Side-chain changes in a nanobody designed against a DUF3562 protein

The target is a DUF3562 domain-containing protein from Microbacteriaceae, possibly a single domain of it: MDSKQEKNAVDDVVRRLEVRYADLPTGRVKSVVTECHGSLSDKPIRDFIPVLVEHAARSQLRAERDAAPFEAPHAA

The binder starts as this nanobody, numbered sequentially rather than by an antibody scheme: QVQLQESGGGLVQPGGSLRLSCAASGSTSDINIMGWYRQVPGKERELVATIDDDGFTKFADSARGRFTISRGNAKNTVYLQMNNLKPEDTAVYYCWSIALDEDLDLTWGQGTQVTVSS

This is the structural model for those sequences.
């Protein structure tokens, strides 16, 4: 996978996750995906980068949504 | 370390079905993502399907609607159900696994040949 194909695949990740997490502030999904993608810039296995980015971003966005109900009434 | 063993490949007619299996052994508790790649001679490898440890699945456009991926009860076996097979699905299919620890531990199986021909 070359760098153009990698960028296109990561852009697709952004689009898919923006649909799933439409309740988050504008730009938050793209920011999380971009951060996850950047953290993998030194990895040699580029064919798997979009898979890794989507997994990491989904994990982080899910955690943010689960924390979104106020300070948890019984856990805070 | 993880070892992967594929099975279920073979010769099938167009429109037919095959079920590929991949059994992981060794240090399998660290596996986060499993899936399948295919290699057509002279072409780039194509990620066919993935399944995460939380059950999220993803498919190549060429496979969407025809293939499904699932995990066995112990989560160290993955299956690829391939329906409505076409000649362009002919390839060597590799199981793979990724552990998302400190390093990206990628493991490949030996491959299983799928041939779709009348």
């Amino acid at each position: 996978m070359d760098s153009k194909q990698e960028k296109n695949a990561v852009d697709d990740v952004v689009r898919r996750l923006e649909v799933r997490y439409a309740d988050l502030p504008t730009g938050r999904v793209k920011s999380v995906v971009t951060e996850c993608h950047g953290s993998l810039s030194d990895k040699p296995i580029r064919d798997f980068i979009p898979v890794l980015v989507e997994h990491a971003a989904r994990s982080q966005l899910r955690a943010e949504r689960d924390a979104a109900p106020f300070e948890a009434p019984h856990a805070a | 370390q993880v070892q992967l063993q594929e099975s279920g490949g073979g010769l099938v007619q167009p429109g037919g079905s095959l079920r590929l299996s991949c059994a992981a052994s060794g240090s399998t508790s660290d596996i986060n993502i499993m899936g399948w790649y295919r290699q057509v001679p002279g072409k780039e490898r194509e990620l066919v399907a993935t399944i995460d440890d939380d059950g999220f699945t993803k498919f190549a456009d060429s496979a969407r609607g025809r293939f499904t991926i699932s995990r066995g009860n112990a989560k160290n076996t993955v299956y690829l159900q391939m329906n409505n097979l076409k000649p362009e699905d002919t390839a060597v299919y590799y199981c793979w696994s990724i552990a998302l620890d400190e390093d990206l531990d990628l493991t490949w199986g030996q491959g299983t040949q799928v041939t779709v021909s009348s």

Every structure and outcome here comes from computational prediction, and none is measured in an assay.

What does L106V do to the starting design, the first reference for comparison? L106, in the binder's CDR3, rests against the target's loop residues I45 and F48.

Result: A predicted gain. Valine keeps the same partners, so the contacts do not explain the difference, though a shorter hydrophobic side chain may fit more easily. The variant becomes the reference.

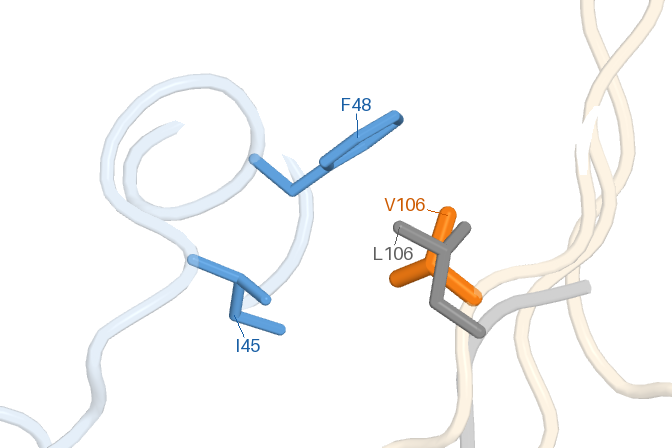
L106V beside target I45 and F48, with the old side chain in gray, the new one in orange and target residues in blue. Dashes in these pictures mark polar contacts in a single prediction; the discussion ignores those that don't recur across predictions.

What happens with D54Y and I98R together? The binder's D54, in CDR2, forms salt bridges with target R58 and R62, while I98, in CDR3, lies against target F48 and L52.

Result: A large predicted loss, with no reliable placement of the binder. Putting a charged arginine into a hydrophobic patch is a plausible cause, but this pairing cannot separate it from the removal of the aspartate.

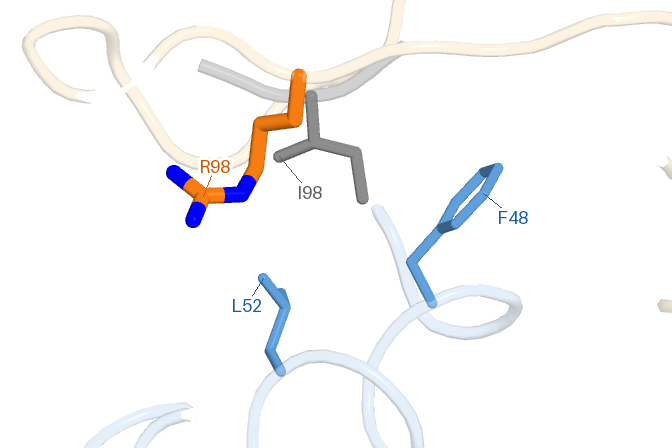
I98R with target F48 and L52, the variant overlaid on the earlier design's pose.

How does L100F fare? L100, in the binder's CDR3, sits against H55 on a target helix.

Result: Computed binding goes down, and the binder's position becomes uncertain. A rigid ring may be too bulky for the space that leucine fills.

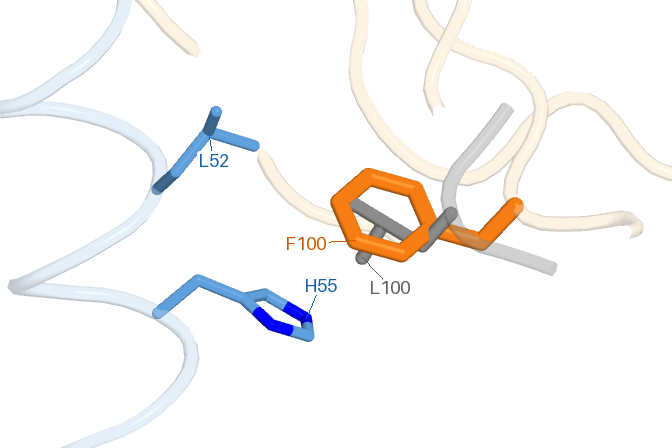
L100F with target L52 and H55, the variant superimposed on the earlier design's pose.

What is the effect of D54V? It puts a small hydrophobic side chain where the binder's aspartate pairs with target R58 and R62.

Result: The predicted effect is negative. Valine makes no lasting contact with the target, and the likely cost is the lost attraction to the arginines.

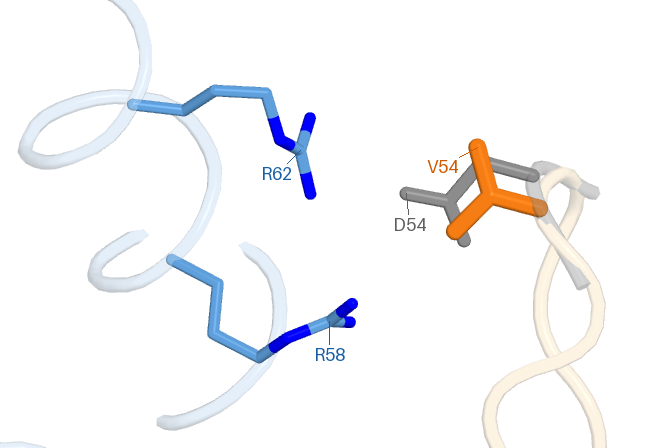
D54V near target R58 and R62.

What about F56R? The ring of F56, in the binder's CDR2, lies along the target's helical residues E54 and R58.

Result: The change is predicted to impair binding, and no dependable pose emerges. Arginine could in principle pair with E54, but it gives up the ring's flat surface and would bring a positive charge near R58.

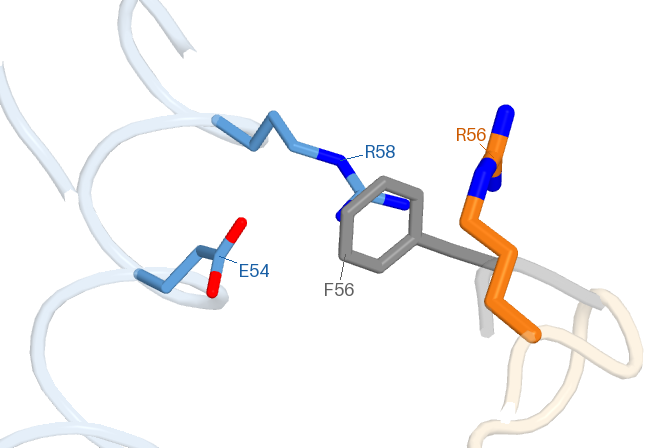
F56R with target E54 and R58.

How does D54A compare with the reference? The binder's aspartate, partner of target R58 and R62, is cut back to a methyl group.

Result: A predicted loss, with the binding geometry left unresolved. Alanine is unlikely to crowd anything, which suggests that the negative charge matters in this reference.

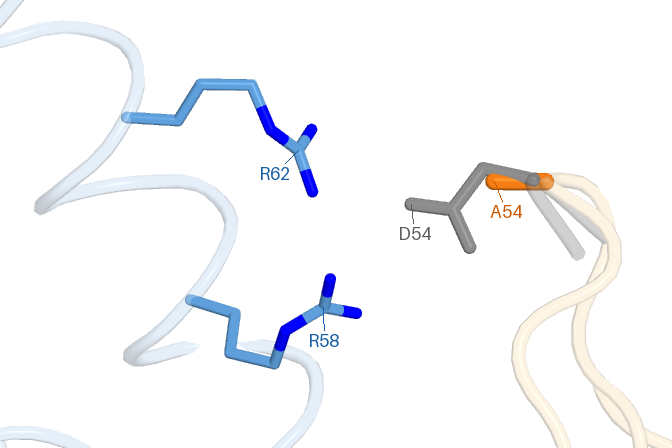
D54A with target R58 and R62.

What comes of combining T50I, D52T, D54W and L104Y? In the binder's CDR2, T50 touches target V51, D52 touches H55 and pairs with R58, and D54 pairs with R58 and R62. In CDR3, L104 meets target K43 and L52.

Result: The combination is predicted to be harmful. The binder shifts, leaving I50 only grazing target D47 and T52 grazing V51. W54 settles on target V51 and H55, and Y104 adds L40 to its partners. New hydrogen bonds form elsewhere, but binder I33 leaves H55, and F56 trades E54 and R58 for V51. Losing the acidic anchors may let the binder slide, though no single change can be blamed.

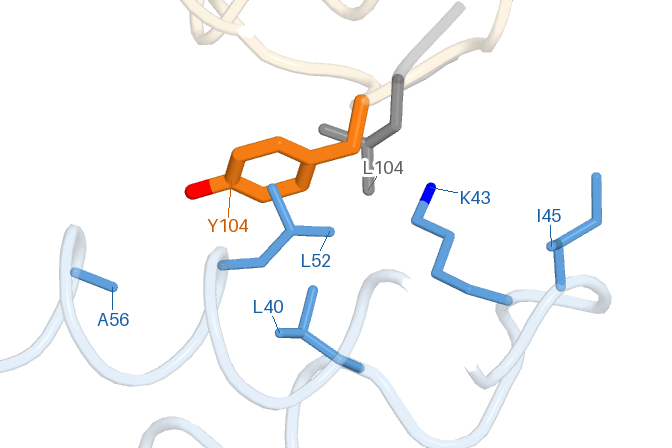
L104Y among target L40, K43, I45, L52 and A56.

What does F56S do? A small polar side chain replaces the binder's ring against target E54 and R58.

Result: Computed binding falls, and the model cannot place the binder with confidence. Serine and arginine both do worse than phenylalanine here, pointing to the ring's packing as the useful feature.

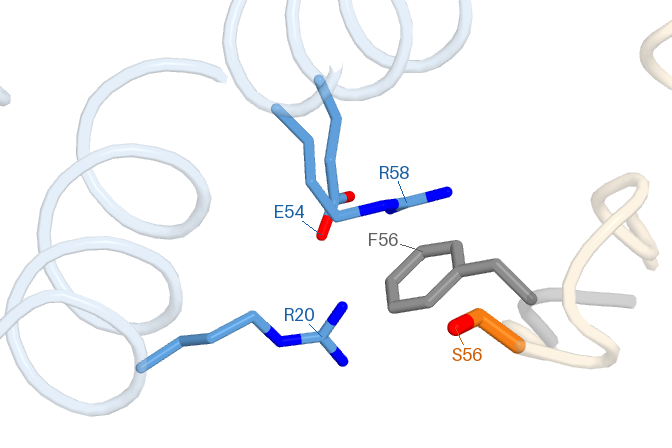
F56S with target R20, E54 and R58.

And I98M? The binder's branched isoleucine, against target F48 and L52, gives way to a longer, more flexible hydrophobic side chain.

Result: The predicted effect is negative, with no trustworthy pose. Hydrophobicity alone seems insufficient, and this spot may need isoleucine's compact shape.

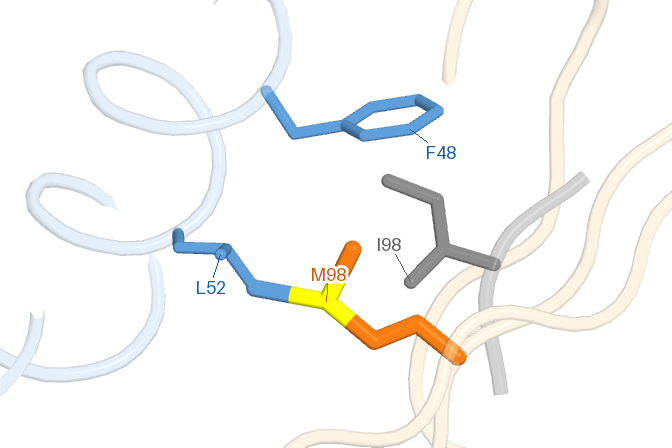
I98M beside target F48 and L52.

What follows from T50W? The small threonine in the binder's CDR2 touches target V51.

Result: A large predicted gain. Tryptophan covers V51 and reaches target E54, while binder D52 gains a hydrogen bond to H55 and binder W96 now meets V51. The broad ring probably fills space along the helix that threonine leaves empty. That appears to outweigh the loss of salt bridges from binder D54 to R58 and binder K58 to E54, as well as binder E44 nearing the similarly charged target D2. This variant is the new reference.

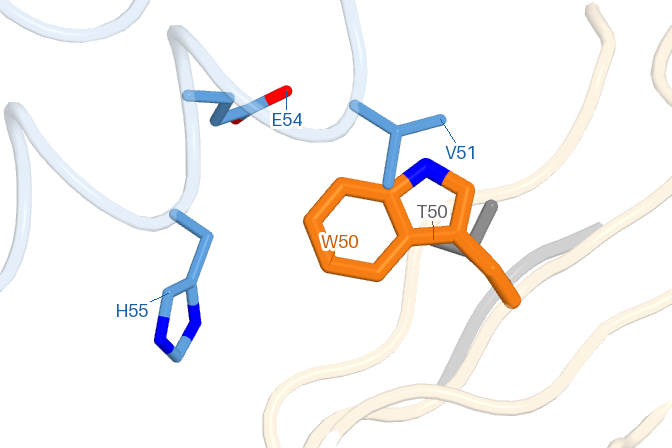
T50W against target V51, E54 and H55.

How do D54Y and K58Q fare as a pair? In this reference, the binder's D54 pairs with target R62, and its K58, also in CDR2, lies against target R16, placing like charges together.

Result: The pair is predicted to improve binding and is carried forward. Q58 touches target R16 and E54 and hydrogen bonds to E54, whereas Y54 finds no stable partner. Binder W50 extends to H55. Binder E44 moves away from target D2 and loses a hydrogen bond to Q5, and binder R64 comes near R16. Swapping repulsion at position 58 for a hydrogen bond is a plausible benefit, but neither change is tested alone.

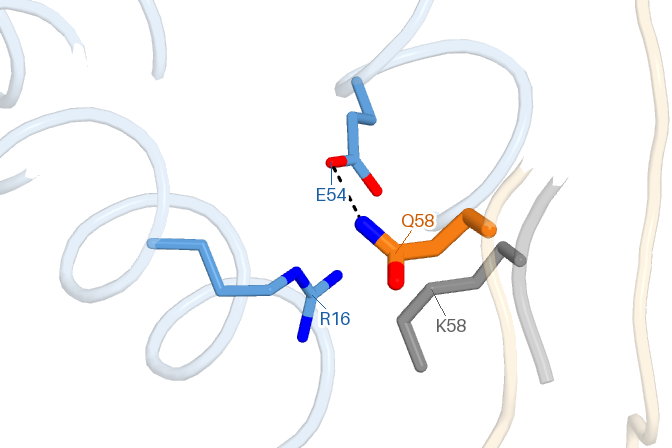
K58Q with target R16 and E54.

What happens with W50S and F56W? The binder's W50 spans target V51, E54 and H55, and its F56 rests on E54 and R58.

Result: Computed binding drops sharply. S50 hardly reaches V51, W56 lies farther along the target at R58, S59 and R62, and binder Q58 loses touch with R16. Given the earlier T50W outcome, removing the large ring at position 50 is probably much of the cost.

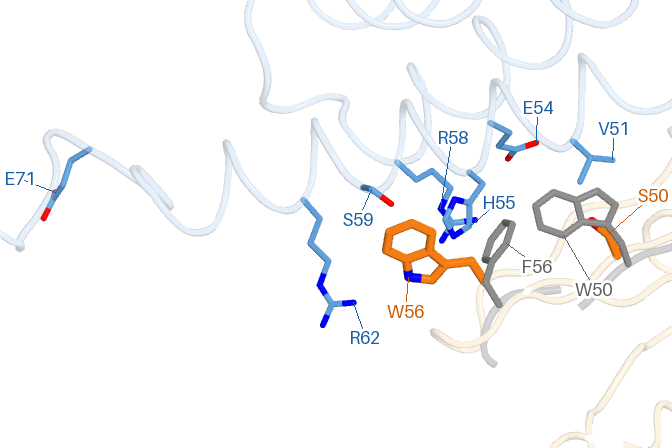
F56W and W50S with target V51, E54, H55, R58, S59, R62 and E71.

What does D103N do? This aspartate in the binder's CDR3 has no consistent contact with the target.

Result: It is predicted to be harmless, with no clear benefit, so the reference stays. Asparagine also makes no lasting contact, suggesting the charge matters little. Binder E44 regains its hydrogen bond to target Q5 without evident effect.

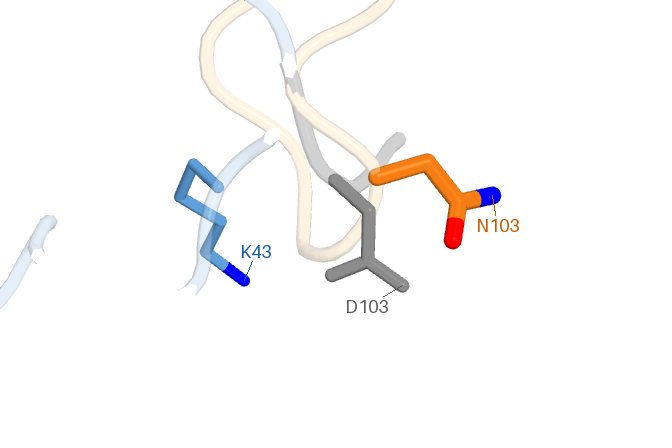
D103N near target K43.

What about F56V, W96A, I98V and D103Y at once? Binder F56 touches target E54 and R58. In CDR3, W96 touches F48 and V51, I98 touches F48 and L52, and D103 has no regular partner.

Result: A large predicted loss. V56 keeps only R58 and A96 only F48, while V98 retains its partners and Y103 just brushes target K43. Binder W50, Q58 and L104 also lose packing against H55, E54 and I45, respectively. Shrinking several side chains probably loosens the whole interface, though their shares are unknown.

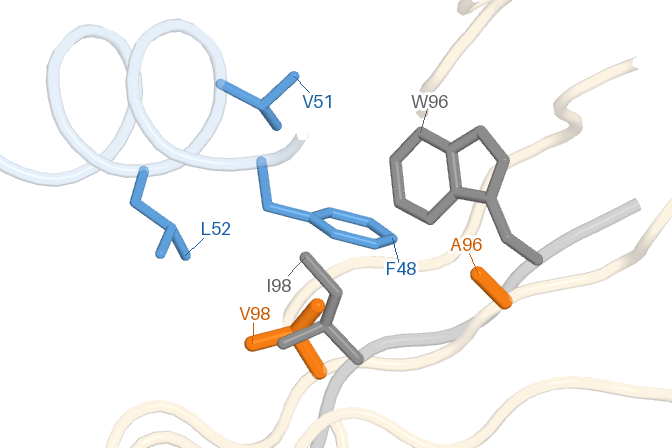
I98V and W96A with target F48, V51 and L52.

How does T28V fare? T28, in the binder's CDR1, does not regularly touch the target.

Result: Computed binding is essentially unchanged, and the change is not kept. Valine likewise stays out of contact, which probably explains the tolerance. The hydrogen bond from binder E44 to target Q5 appears here too.

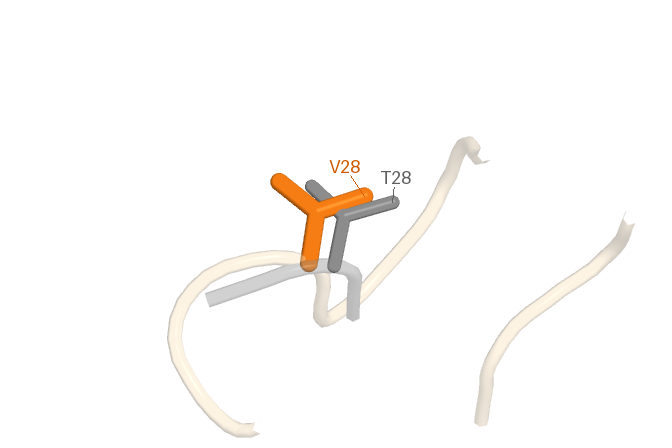
T28V, with no target residue near enough to draw.

What is the effect of E102P? This glutamate in the binder's CDR3 has no persistent target partner.

Result: The predicted effect is neutral, and the reference stands. Proline makes no lasting contact either, and the loop seems to accept its more restricted backbone.

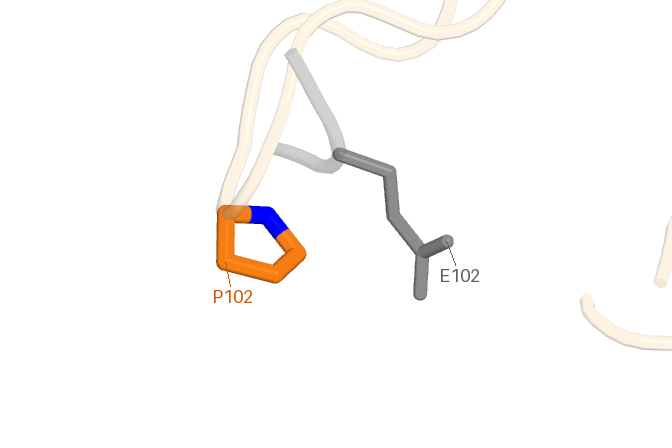
E102P, with no target residue close enough to show.

What comes of I31R, M34R, Y54D and E102P together? None of the replaced binder residues, I31 and M34 in CDR1, Y54 in CDR2 or E102 in CDR3, holds a regular target contact.

Result: The set is predicted to be helpful and becomes the reference. The restored D54 pairs with target R62, and the backbone of P102 hydrogen bonds to K43. R31 and R34 form no lasting target contacts, and binder F56 loses E54. The salt bridge is a plausible contributor, consistent with D54V and D54A, but it is not isolated, and E102P alone is predicted to be neutral.

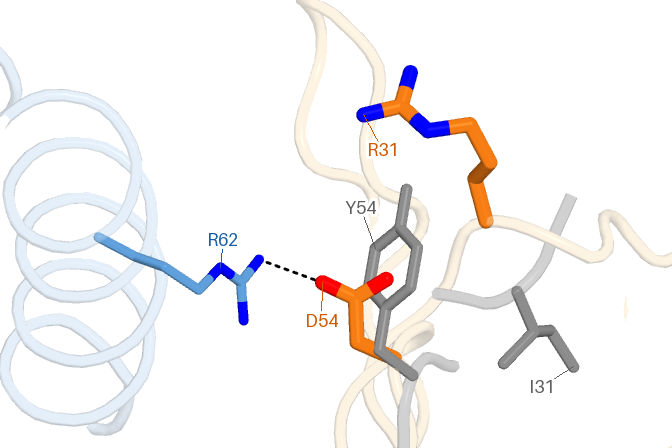
Y54D and I31R, shown with target R62.

What happens with W50F, F56K, I98F and L104F? Binder W50 covers target V51, E54 and H55, and F56 rests on R58. Binder I98 meets F48 and L52, and L104 meets K43, I45 and L52.

Result: The changes are predicted to impair binding severely, and the binder adopts a different pose. F50 touches target V51, L52 and H55, while K56 sits by the similarly charged R58. F98 moves to target C36, L40, L52 and A56, and F104 to E35, C36 and Q60. Extra CDR3 bulk and charge repulsion may both disfavor the earlier fit, but their effects cannot be separated.

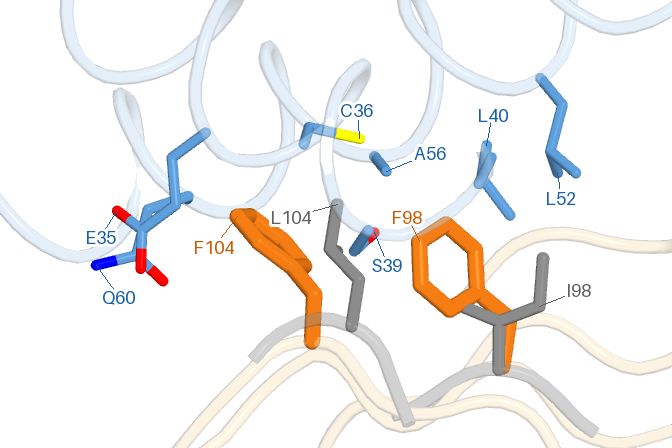
L104F and I98F with target E35, C36, S39, L40, L52, A56 and Q60, the old binder overlaid on the new pose.

The best design overall carries I31R, M34R, T50W, K58Q, E102P and L106V, with aspartate back at position 54. Its interface is modelled with confidence, and it shows a large predicted gain over the start.

Its sequence is: QVQLQESGGGLVQPGGSLRLSCAASGSTSDRNIRGWYRQVPGKERELVAWIDDDGFTQFADSARGRFTISRGNAKNTVYLQMNNLKPEDTAVYYCWSIALDPDLDVTWGQGTQVTVSS

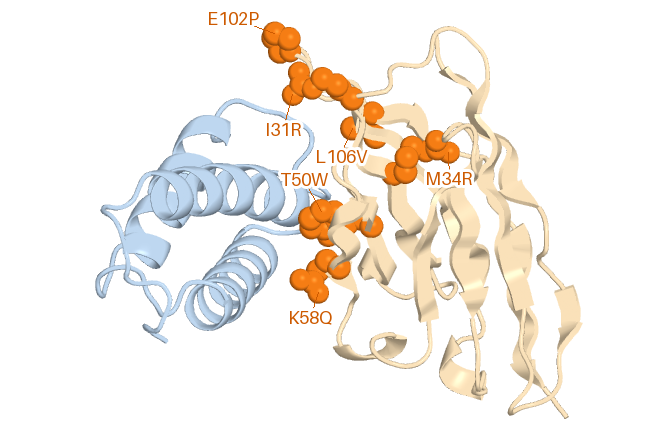
The final complex, with the target in pale blue, the binder in pale orange and side chains that differ from the start as orange spheres.

What does this target want from a binder? The predictions favor close hydrophobic packing around target I45, F48, V51, L52 and H55. Tryptophan at binder position 50 has the clearest support as a single change. Beside it, the favored design keeps aromatic Y37, W96 and W108 against F48 and fills the remaining space with aliphatic I33, L47, I98, L100, L104 and V106.

Around that patch, the predictions favor a phenylalanine at binder position 56 against target R58, aspartates at 52 and 54 facing R58 and R62, and a neutral hydrogen-bonding glutamine at 58 between R16 and E54, although the evidence for 52 and 58 comes from combined changes. Binder R45 also pairs with target D47. Binder positions 28, 102 and 103 tolerate the single changes tried.

The predictions argue against a small residue at binder position 50, a small or positively charged one at 56, a longer or bulkier one at 98 or 100, and trading the aspartate at 54 for a small hydrophobic residue.